The target is a DUF2059 domain-containing protein.

Target sequence: MSKKPIIRFILACVCCYGISQTALATPAQPASVQELIRLSNAEQLVKETVKNYAPYFQKHSEQVIKNYTGHQTLTEQDQVAAQKLSKIFVNTVEVFLQQAKPIEIIKNIYTEQLSEEEVQAYIRFLKSPEGQSINKKMPIILQQTAQQINQATEKLTQDKKFQQQMTQQITDVLKPLPKKASSK

Starting minibinder sequence: SSLEQLNSVFADALQFLENVKEALREYFKENYPGDENADKVLKELIKIVTTIEDILKDIYIILKSQL

Modelled complex:
């Protein structure tokens, strides 16, 4: 009689331990991923990027009209045409965003790559002032990183000494191997 | 994967815009051969399409930075 209660307690502890281990690797919840996306501010950053380019579309559309008509000063008709042309190009960006739905793709990447526990940790990070500050800086950091890698890669691909060394190393590996005859 | 989808969607958009540039060059070559004023119009249109490519590249960087 006393051993049965102890056995039931041990089995309950094992079940709790197994449940705890399984719960630590739970799938990300759709509502949690949506909150993560909201806190990231990604949609607003995308909208601001498009808005910041709008004057550039207008300026170049006016230049198209000037070049086409030969007018040095835009008439009222030219201004209307430039605005219509500018809107076509802005709408091209907006149609891409509407069709591609890149925010939904990011949401799916989070769901595929992160557990619910990791999503919740990321949410806590983004709710902090430091998390928000880092998040706003990350596009700049990523752009600078890509720019520096491209510059380093260009130097390497233009370095004839490196190209000769790599070619020599490849040739040295191949040279002792039997070469397949080119006939048939 | 959804990461490959993100990359493919932006790569395809950039390729489409390069195709638009080529279509514009062909149109102006067919319809305005040797026309210096049309050439100026074409050059400005190419700059605008390149700006669309730049916007898409900037948006891609923003999205990648969230990952």
């Amino acid at each position: 009689m006393s051993k049965k209660p102890i056995i039931r307690f041990i089995l309950a502890c094992v079940c709790c331990y197994g449940i705890s281990q399984t719960a630590l690797a739970t799938p990300a919840q759709p509502a949690s991923v949506q909150e993560l996306i909201r806190l990231s501010n990604a949609e607003q950053l995308v909208k601001e990027t498009v808005k910041n380019y709008a004057p550039y579309f207008q300026k170049h559309s006016e230049q198209v009209i000037k070049n086409y008509t030969g007018h040095q000063t835009l008439t009222e008709q030219d201004q209307v045409a430039a605005q219509k042309l500018s809107k076509i190009f802005v709408n091209t960006v907006e149609v891409f965003l509407q069709q591609a739905k890149p925010i939904e793709i990011i949401k799916n990447i989070y769901t595929e790559q992160l557990s619910e526990e990791e999503v919740q940790a990321y949410i806590r990070f983004l709710k902090s002032p430091e998390g928000q500050s880092i998040n706003k800086k990350m596009p700049i950091i990523l752009q600078q990183t890509a720019q520096q890698i491209n510059q380093a890669t260009e130097k390497l691909t233009q370095d004839k000494k490196f190209q000769q060394q790599m070619t020599q190393q490849i040739t040295d590996v191949l040279k002792p191997l039997p070469k397949k005859a080119s006939s048939k | 994967s959804s990461l490959e989808q993100l990359n493919s969607v932006f790569a395809d958009a950039l390729q489409f815009l390069e195709n638009v540039k080529e279509a514009l060059r062909e149109y102006f070559k067919e319809n305005y051969p040797g026309d210096e004023n049309a050439d100026k119009v074409l050059k400005e249109l190419i700059k605008i399409v390149t700006t669309i490519e730049d916007i898409l590249k900037d948006i891609y960087i923003i999205l990648k930075s969230q990952l």

Every structure and effect described here rests on computational prediction, not measurement.

Round 1 applies V41A to the starting design. Val41, on the binder's second helix, rests against target Asn67 and Tyr68. The edit is predicted to make the design bind better, and this variant becomes the current lead. Ala41 keeps both contacts, while the binder's loop residue Tyr32 now packs against and hydrogen-bonds to target Tyr68. The smaller side chain probably lets the two tyrosines meet.

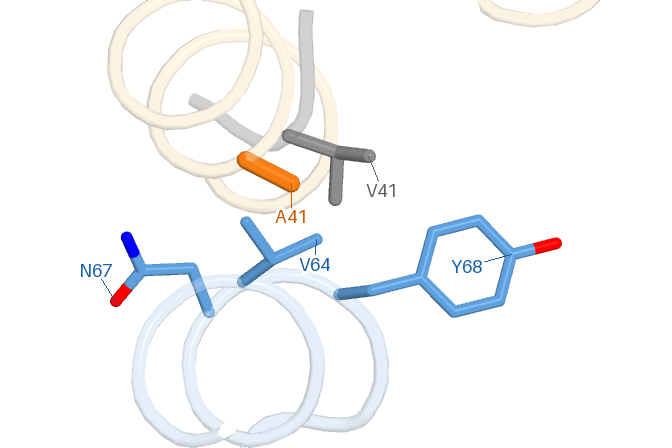
V41A beside target Val64, Asn67 and Tyr68, with the old side chain gray, the new one orange and target residues blue. Only one of the repeated predictions is pictured each time, with dashes for its possible hydrogen bonds; the description keeps to bonds found in a majority of the models.

Round 2 tries Y32V/L45W. Binder Tyr32 holds target Tyr68, and binder Leu45 sits against target Val64, Leu85 and Phe89. The sequence containing this pair is predicted to bind far more loosely and is dropped. Val32 has no lasting contact, and Trp45 loses target Leu85. The missing hydrogen bond, the bulky indole or both may be responsible.

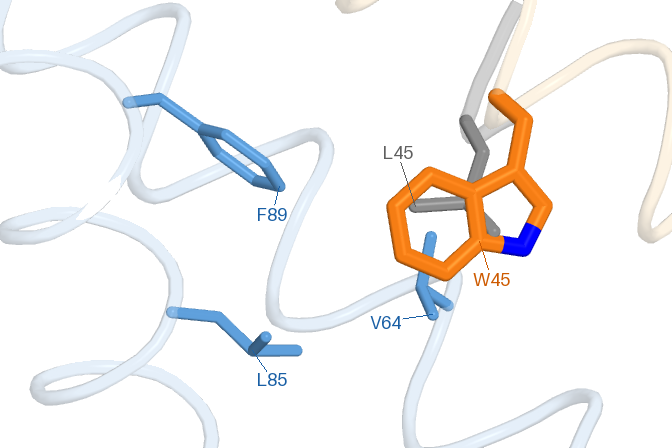
L45W with target Val64, Leu85 and Phe89.

Round 3 makes K40L/I55R on the second helix. Binder Lys40 hydrogen-bonds through its backbone to target Asn67, and binder Ile55 meets target Tyr53, Phe57 and Val93. In predicted binding, the variant is inferior to the current lead. Leu40 preserves the backbone bond, but Arg55 keeps only Tyr53, which loses its hydrogen bond to binder Asp58. A charge probably suits this hydrophobic patch poorly.

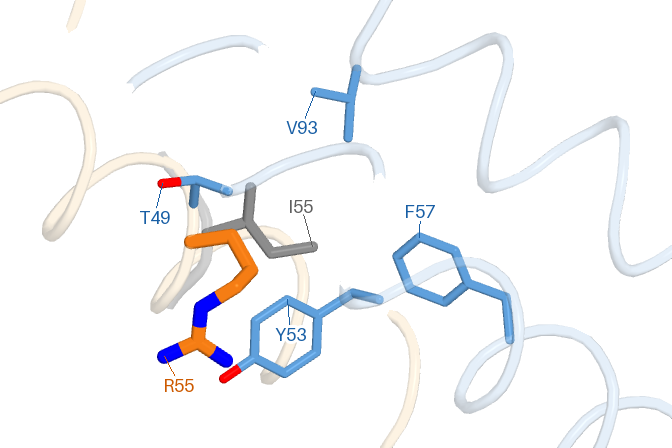
I55R with target Tyr53, Phe57 and Val93.

Round 4 alters the binder's C-terminus with Q66T/L67I. Gln66 touches target Ala42 and makes backbone hydrogen bonds to target Tyr110 and Tyr122; Leu67 lies on target Ile106, Ile109 and Tyr110. The edits leave predicted binding about the same and are not kept. Thr66 adds target Ser40, while Ile67 loses Tyr110. The backbone bonds survive, which may explain the tolerance.

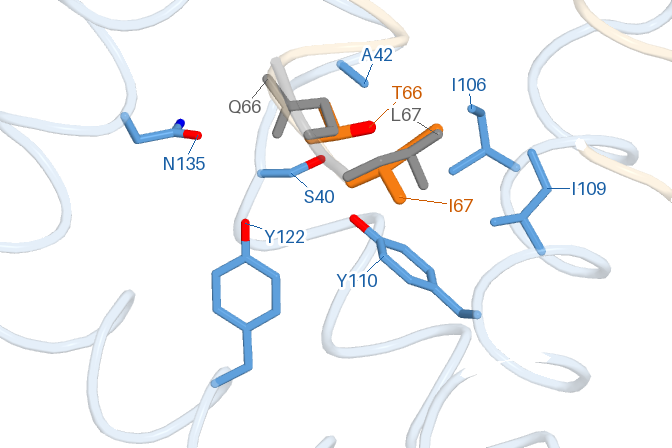
Q66T/L67I with target Ser40, Ala42, Ile106, Ile109, Tyr110 and Tyr122.

Round 5 tests L17R/S65L. Leu17, on the binder's first helix, only grazes target Thr92, while Ser65, on the second, contacts target Met138 and Pro139. This sequence is modelled as binding much more loosely, so the current lead stands. Arg17 finds no stable partner, Leu65 shifts to target Leu142, and the binder's N-terminus sheds contacts. Either edit might disturb how the helices sit.

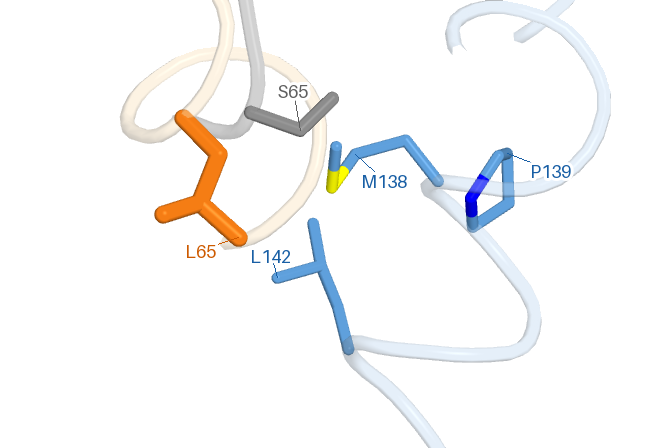
S65L with target Met138, Pro139 and Leu142.

Round 6 introduces K47E/L56H on the second helix. Binder Lys47 brushes target Tyr56, and binder Leu56 leans on target Phe96. In computed binding, the variant is superior to the current lead and replaces it. Glu47 stays peripheral, whereas His56 touches target Val93 as well as Phe96, and binder Leu6 gains target Pro102 and Ile106. The flat imidazole may fit better here, although neither edit is tested alone.

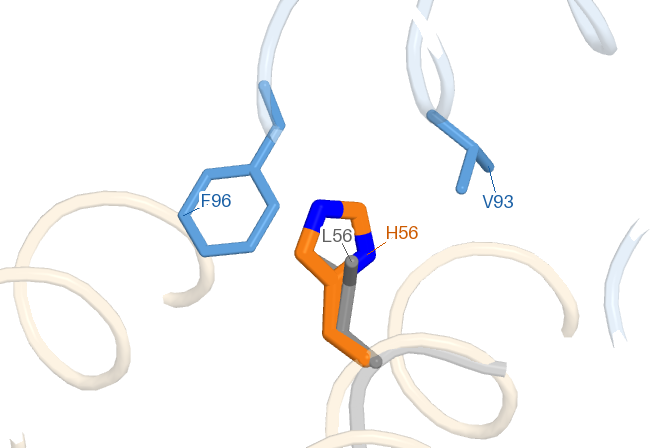
L56H with target Val93 and Phe96.

Round 7 makes I52E, where the binder's isoleucine contacts target Phe57 and Phe89. The edit is expected to make little difference to binding and is not retained. Glu52 reaches both rings, perhaps through its methylene groups, so a nonpolar neighborhood does not always exclude a charged residue.

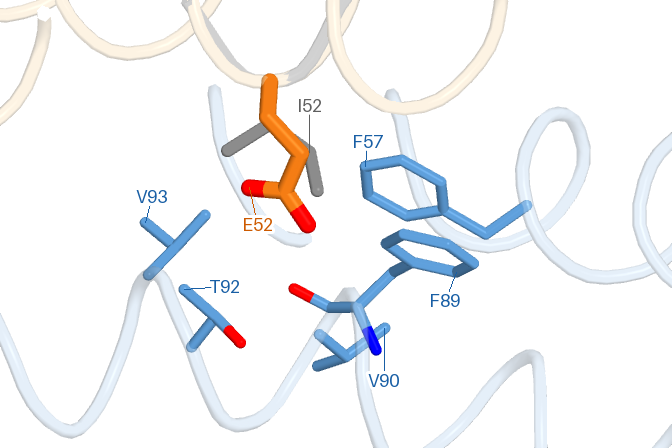
I52E with target Phe57, Phe89, Thr92 and Val93.

Round 8 brings Q5E/I48Y. Binder Gln5 touches target Ile105, and binder Ile48 nestles among target Phe57, His60 and Phe89. The resulting sequence is predicted to bind far more loosely and is set aside. Glu5 keeps its contact. Tyr48 adds target Leu85 and hydrogen bonds to target Ser61 and the Phe57 backbone, yet binder Leu6, Thr51 and Ile59 each lose an interaction. Accommodating the larger ring may compromise the fit elsewhere.

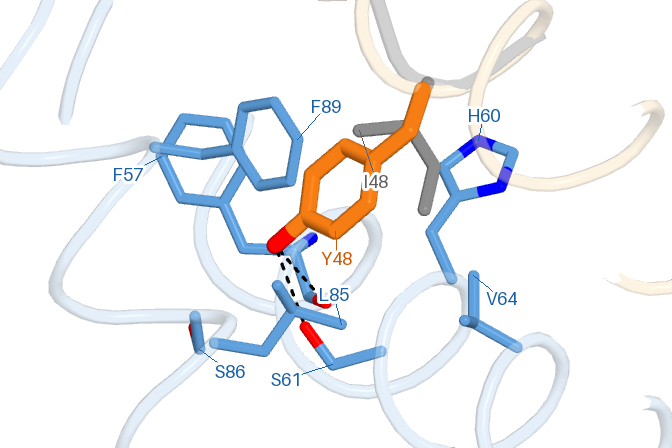
I48Y with target Phe57, His60, Ser61, Leu85 and Phe89, the old binder laid onto the new pose.

Round 9 tries K40Q/H56V. Binder Lys40 engages target Asn67, and binder His56 spans target Val93 and Phe96. In predicted binding, the pair puts the design below the current lead. Gln40 interacts as lysine does, but Val56 retains only Phe96, and binder Leu6 loses target Pro102. This suggests that histidine matters, though a cost from replacing lysine cannot be excluded.

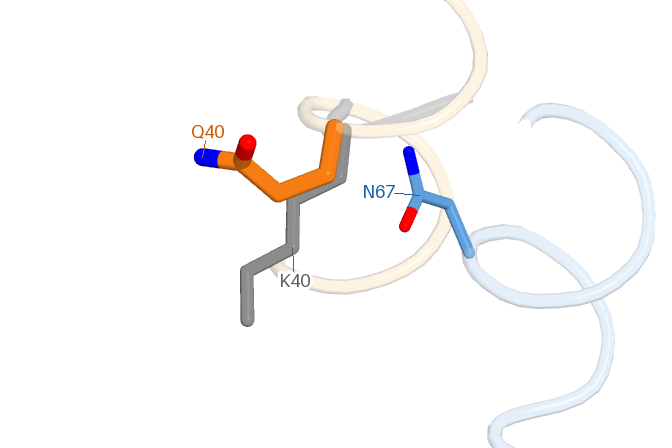
K40Q with target Asn67.

Round 10 applies I52V, shortening the binder side chain that meets target Phe57 and Phe89. The design is predicted to bind about as well as before, and isoleucine stays. Val52 still touches both rings, so the extra carbon seems dispensable.

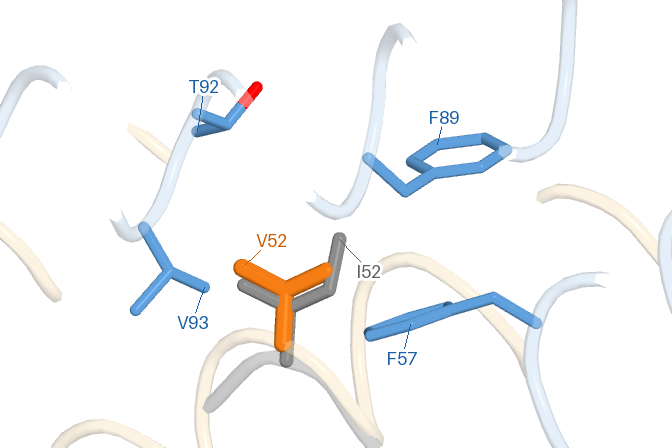
I52V with target Phe57, Phe89, Thr92 and Val93.

Round 11 tests V9G/D58W. Binder Val9 lies against target Ala100 and Ile105, and binder Asp58 hydrogen-bonds to target Tyr53. The sequence with both edits is computed to bind much more loosely and is discarded. Gly9 has no persistent contact, and Trp58 trades the hydrogen bond for packing against target Ala146. Glycine may also loosen the binder's first helix, where Gln5 and Leu6 lose contacts.

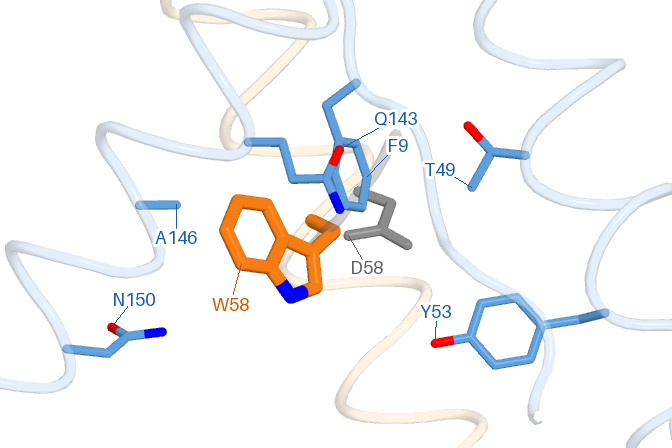
D58W with target Thr49, Tyr53, Gln143 and Ala146.

Round 12 makes F10M/I62Q. Binder Phe10 sits on target Phe96 and Pro102, and binder Ile62 on target Leu45 and Pro139. In modelled binding, the variant is far inferior to the current lead. Met10 holds neither partner, while Gln62 keeps both of its own. Losing the aromatic ring and placing an amide against nonpolar groups are both plausible costs.

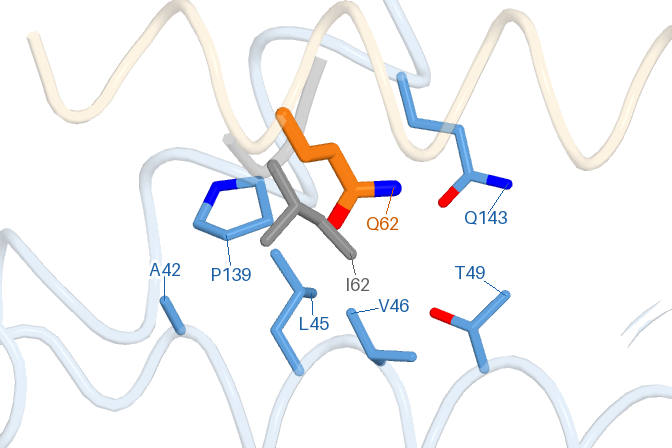
I62Q with target Leu45, Val46 and Pro139.

Round 13 introduces K64M/Q66K. Binder Lys64 skims target Leu142, and binder Gln66 makes backbone hydrogen bonds to target Tyr110 and Tyr122. The edits are predicted to make the design bind better, and both enter the current lead. Met64 remains marginal. Lys66 keeps those bonds and adds others to target Asn135 and the backbone of target Ser40. Its long reach and amino group plausibly help, although the pair is not separated.

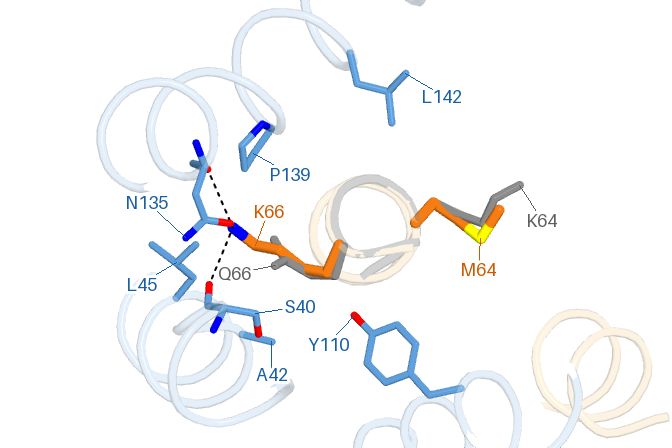
K64M/Q66K with target Ser40, Tyr110, Asn135 and Leu142.

Round 14 tries I62L, where the binder's isoleucine now touches only target Leu45. The sequence containing it is expected to bind with roughly unchanged tightness and is not adopted. Leu62 keeps that contact and adds target Val46. Aliphatic side chains of this size appear interchangeable here.

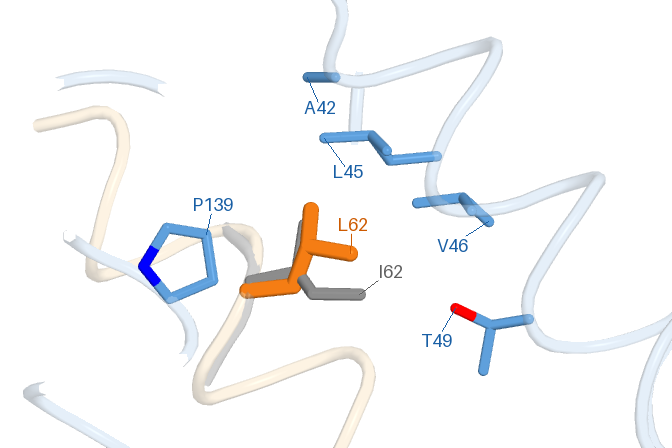
I62L with target Ala42, Leu45 and Val46.

Round 15 applies H56Y/I62R. Binder His56 contacts target Val93 and Phe96, and binder Ile62 contacts target Leu45. In predicted binding, the variant falls far below the current lead. Tyr56 exchanges Val93 for target Leu97 and hydrogen-bonds to the Phe96 backbone, Arg62 makes only glancing contacts, and the binder's first helix loses packing. Extra bulk at 56 or charge at 62 could be the cause.

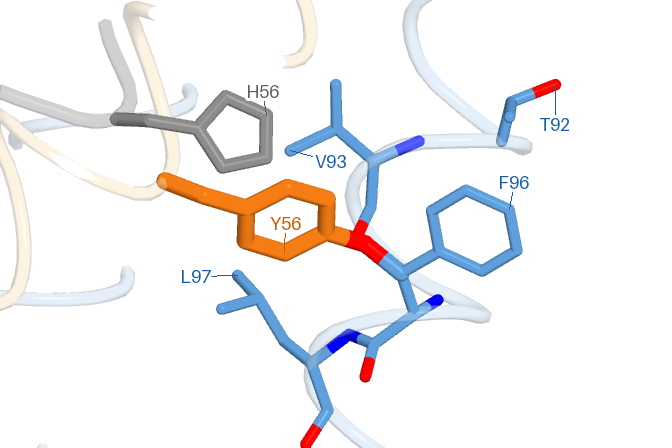
H56Y with target Val93, Phe96 and Leu97.

Round 16 tests A41Q/M64L. Binder Ala41 adjoins target Asn67 and Tyr68, while binder Met64 scarcely reaches target Leu142. The edits are predicted to make the design bind worse and are left out. Both new residues keep the same neighbors, but binder Tyr32 loses its packing and hydrogen bond with target Tyr68. As in round 1, that interaction seems to need a small residue at 41.

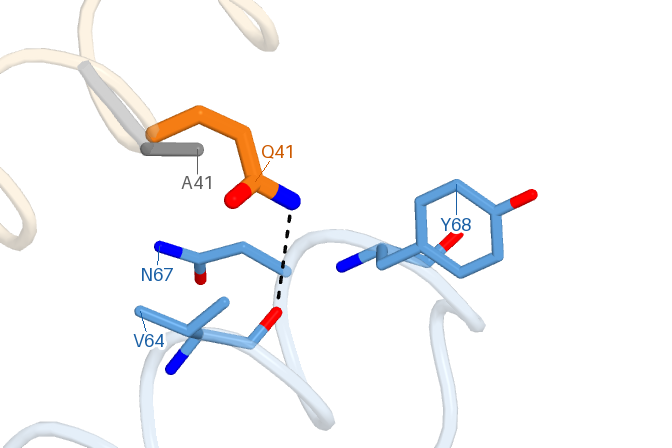
A41Q with target Val64, Asn67 and Tyr68.

Round 17 makes E44V/I59L. Binder Glu44 hydrogen-bonds to target His60 and lies along target Gln63 and Val64; binder Ile59 touches target Val46. This sequence is predicted to bind far more loosely and is not kept. The variant cannot be placed reliably on the target, so no new contacts can explain the result. Losing the bond to His60 is one possibility.

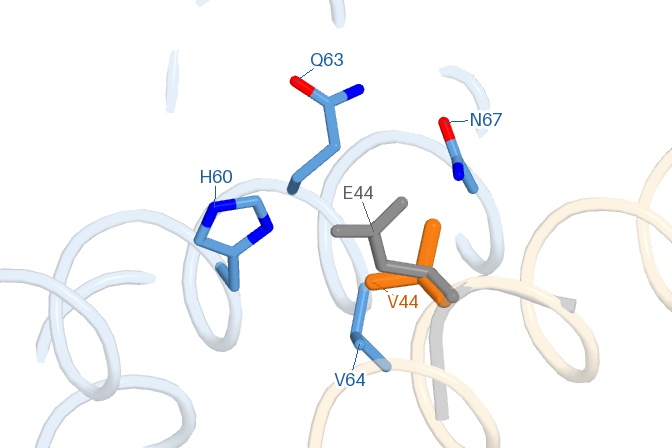
E44V with target His60, Gln63, Val64 and Asn67, the variant laid onto the earlier design's pose.

The best design in the series carries V41A/K47E/L56H/K64M/Q66K. It is predicted to bind far better than the start, and its interface is modelled with confidence.

Final sequence: SSLEQLNSVFADALQFLENVKEALREYFKENYPGDENADKALKELIEIVTTIEDIHKDIYIILMSKL

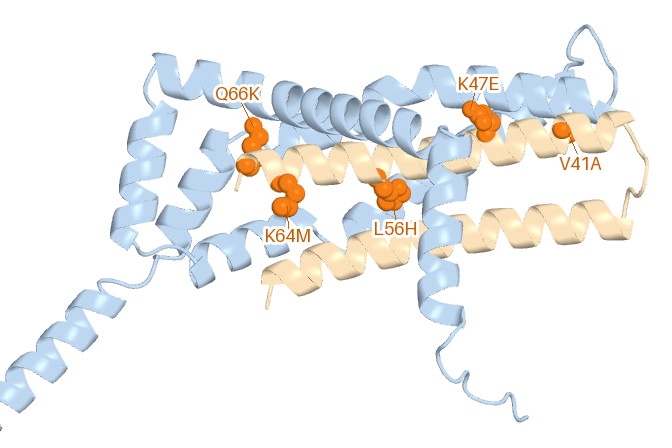
The whole final complex, with the target pale blue, the binder pale orange and side chains that differ from the start as orange spheres.

For this target, the predictions favor two helices presenting a largely hydrophobic face. On the first, binder Leu6, Val9 and Phe10 cover the target surface around Phe96, Pro102 and Ile105. On the second, medium aliphatic residues at 45, 48 and 55 meet target Tyr53, Phe57, Val64 and Phe89, and isoleucine or leucine at 62 meets target Leu45. Binder position 52 is more forgiving, accepting valine or glutamate.

The predictions also favor well-placed polar groups. Alanine at binder position 41, the only gain isolated by a single edit, appears to let binder Tyr32 reach target Tyr68. Paired edits lend less certain support to binder His56 beside target Phe96, Lys66 reaching target Ser40 and Asn135, a small Ser65, and Glu44 and Asp58 as partners for target His60 and Tyr53.

The disfavored variants put large aromatics at binder positions 45, 48, 56 or 58, arginine at 55 or 62, or glutamine at 41 or 62, or remove packing at 9 or 10, though each comes with a second edit. Added local contacts, even hydrogen bonds, do not ensure better predicted binding when the rest of the interface loosens.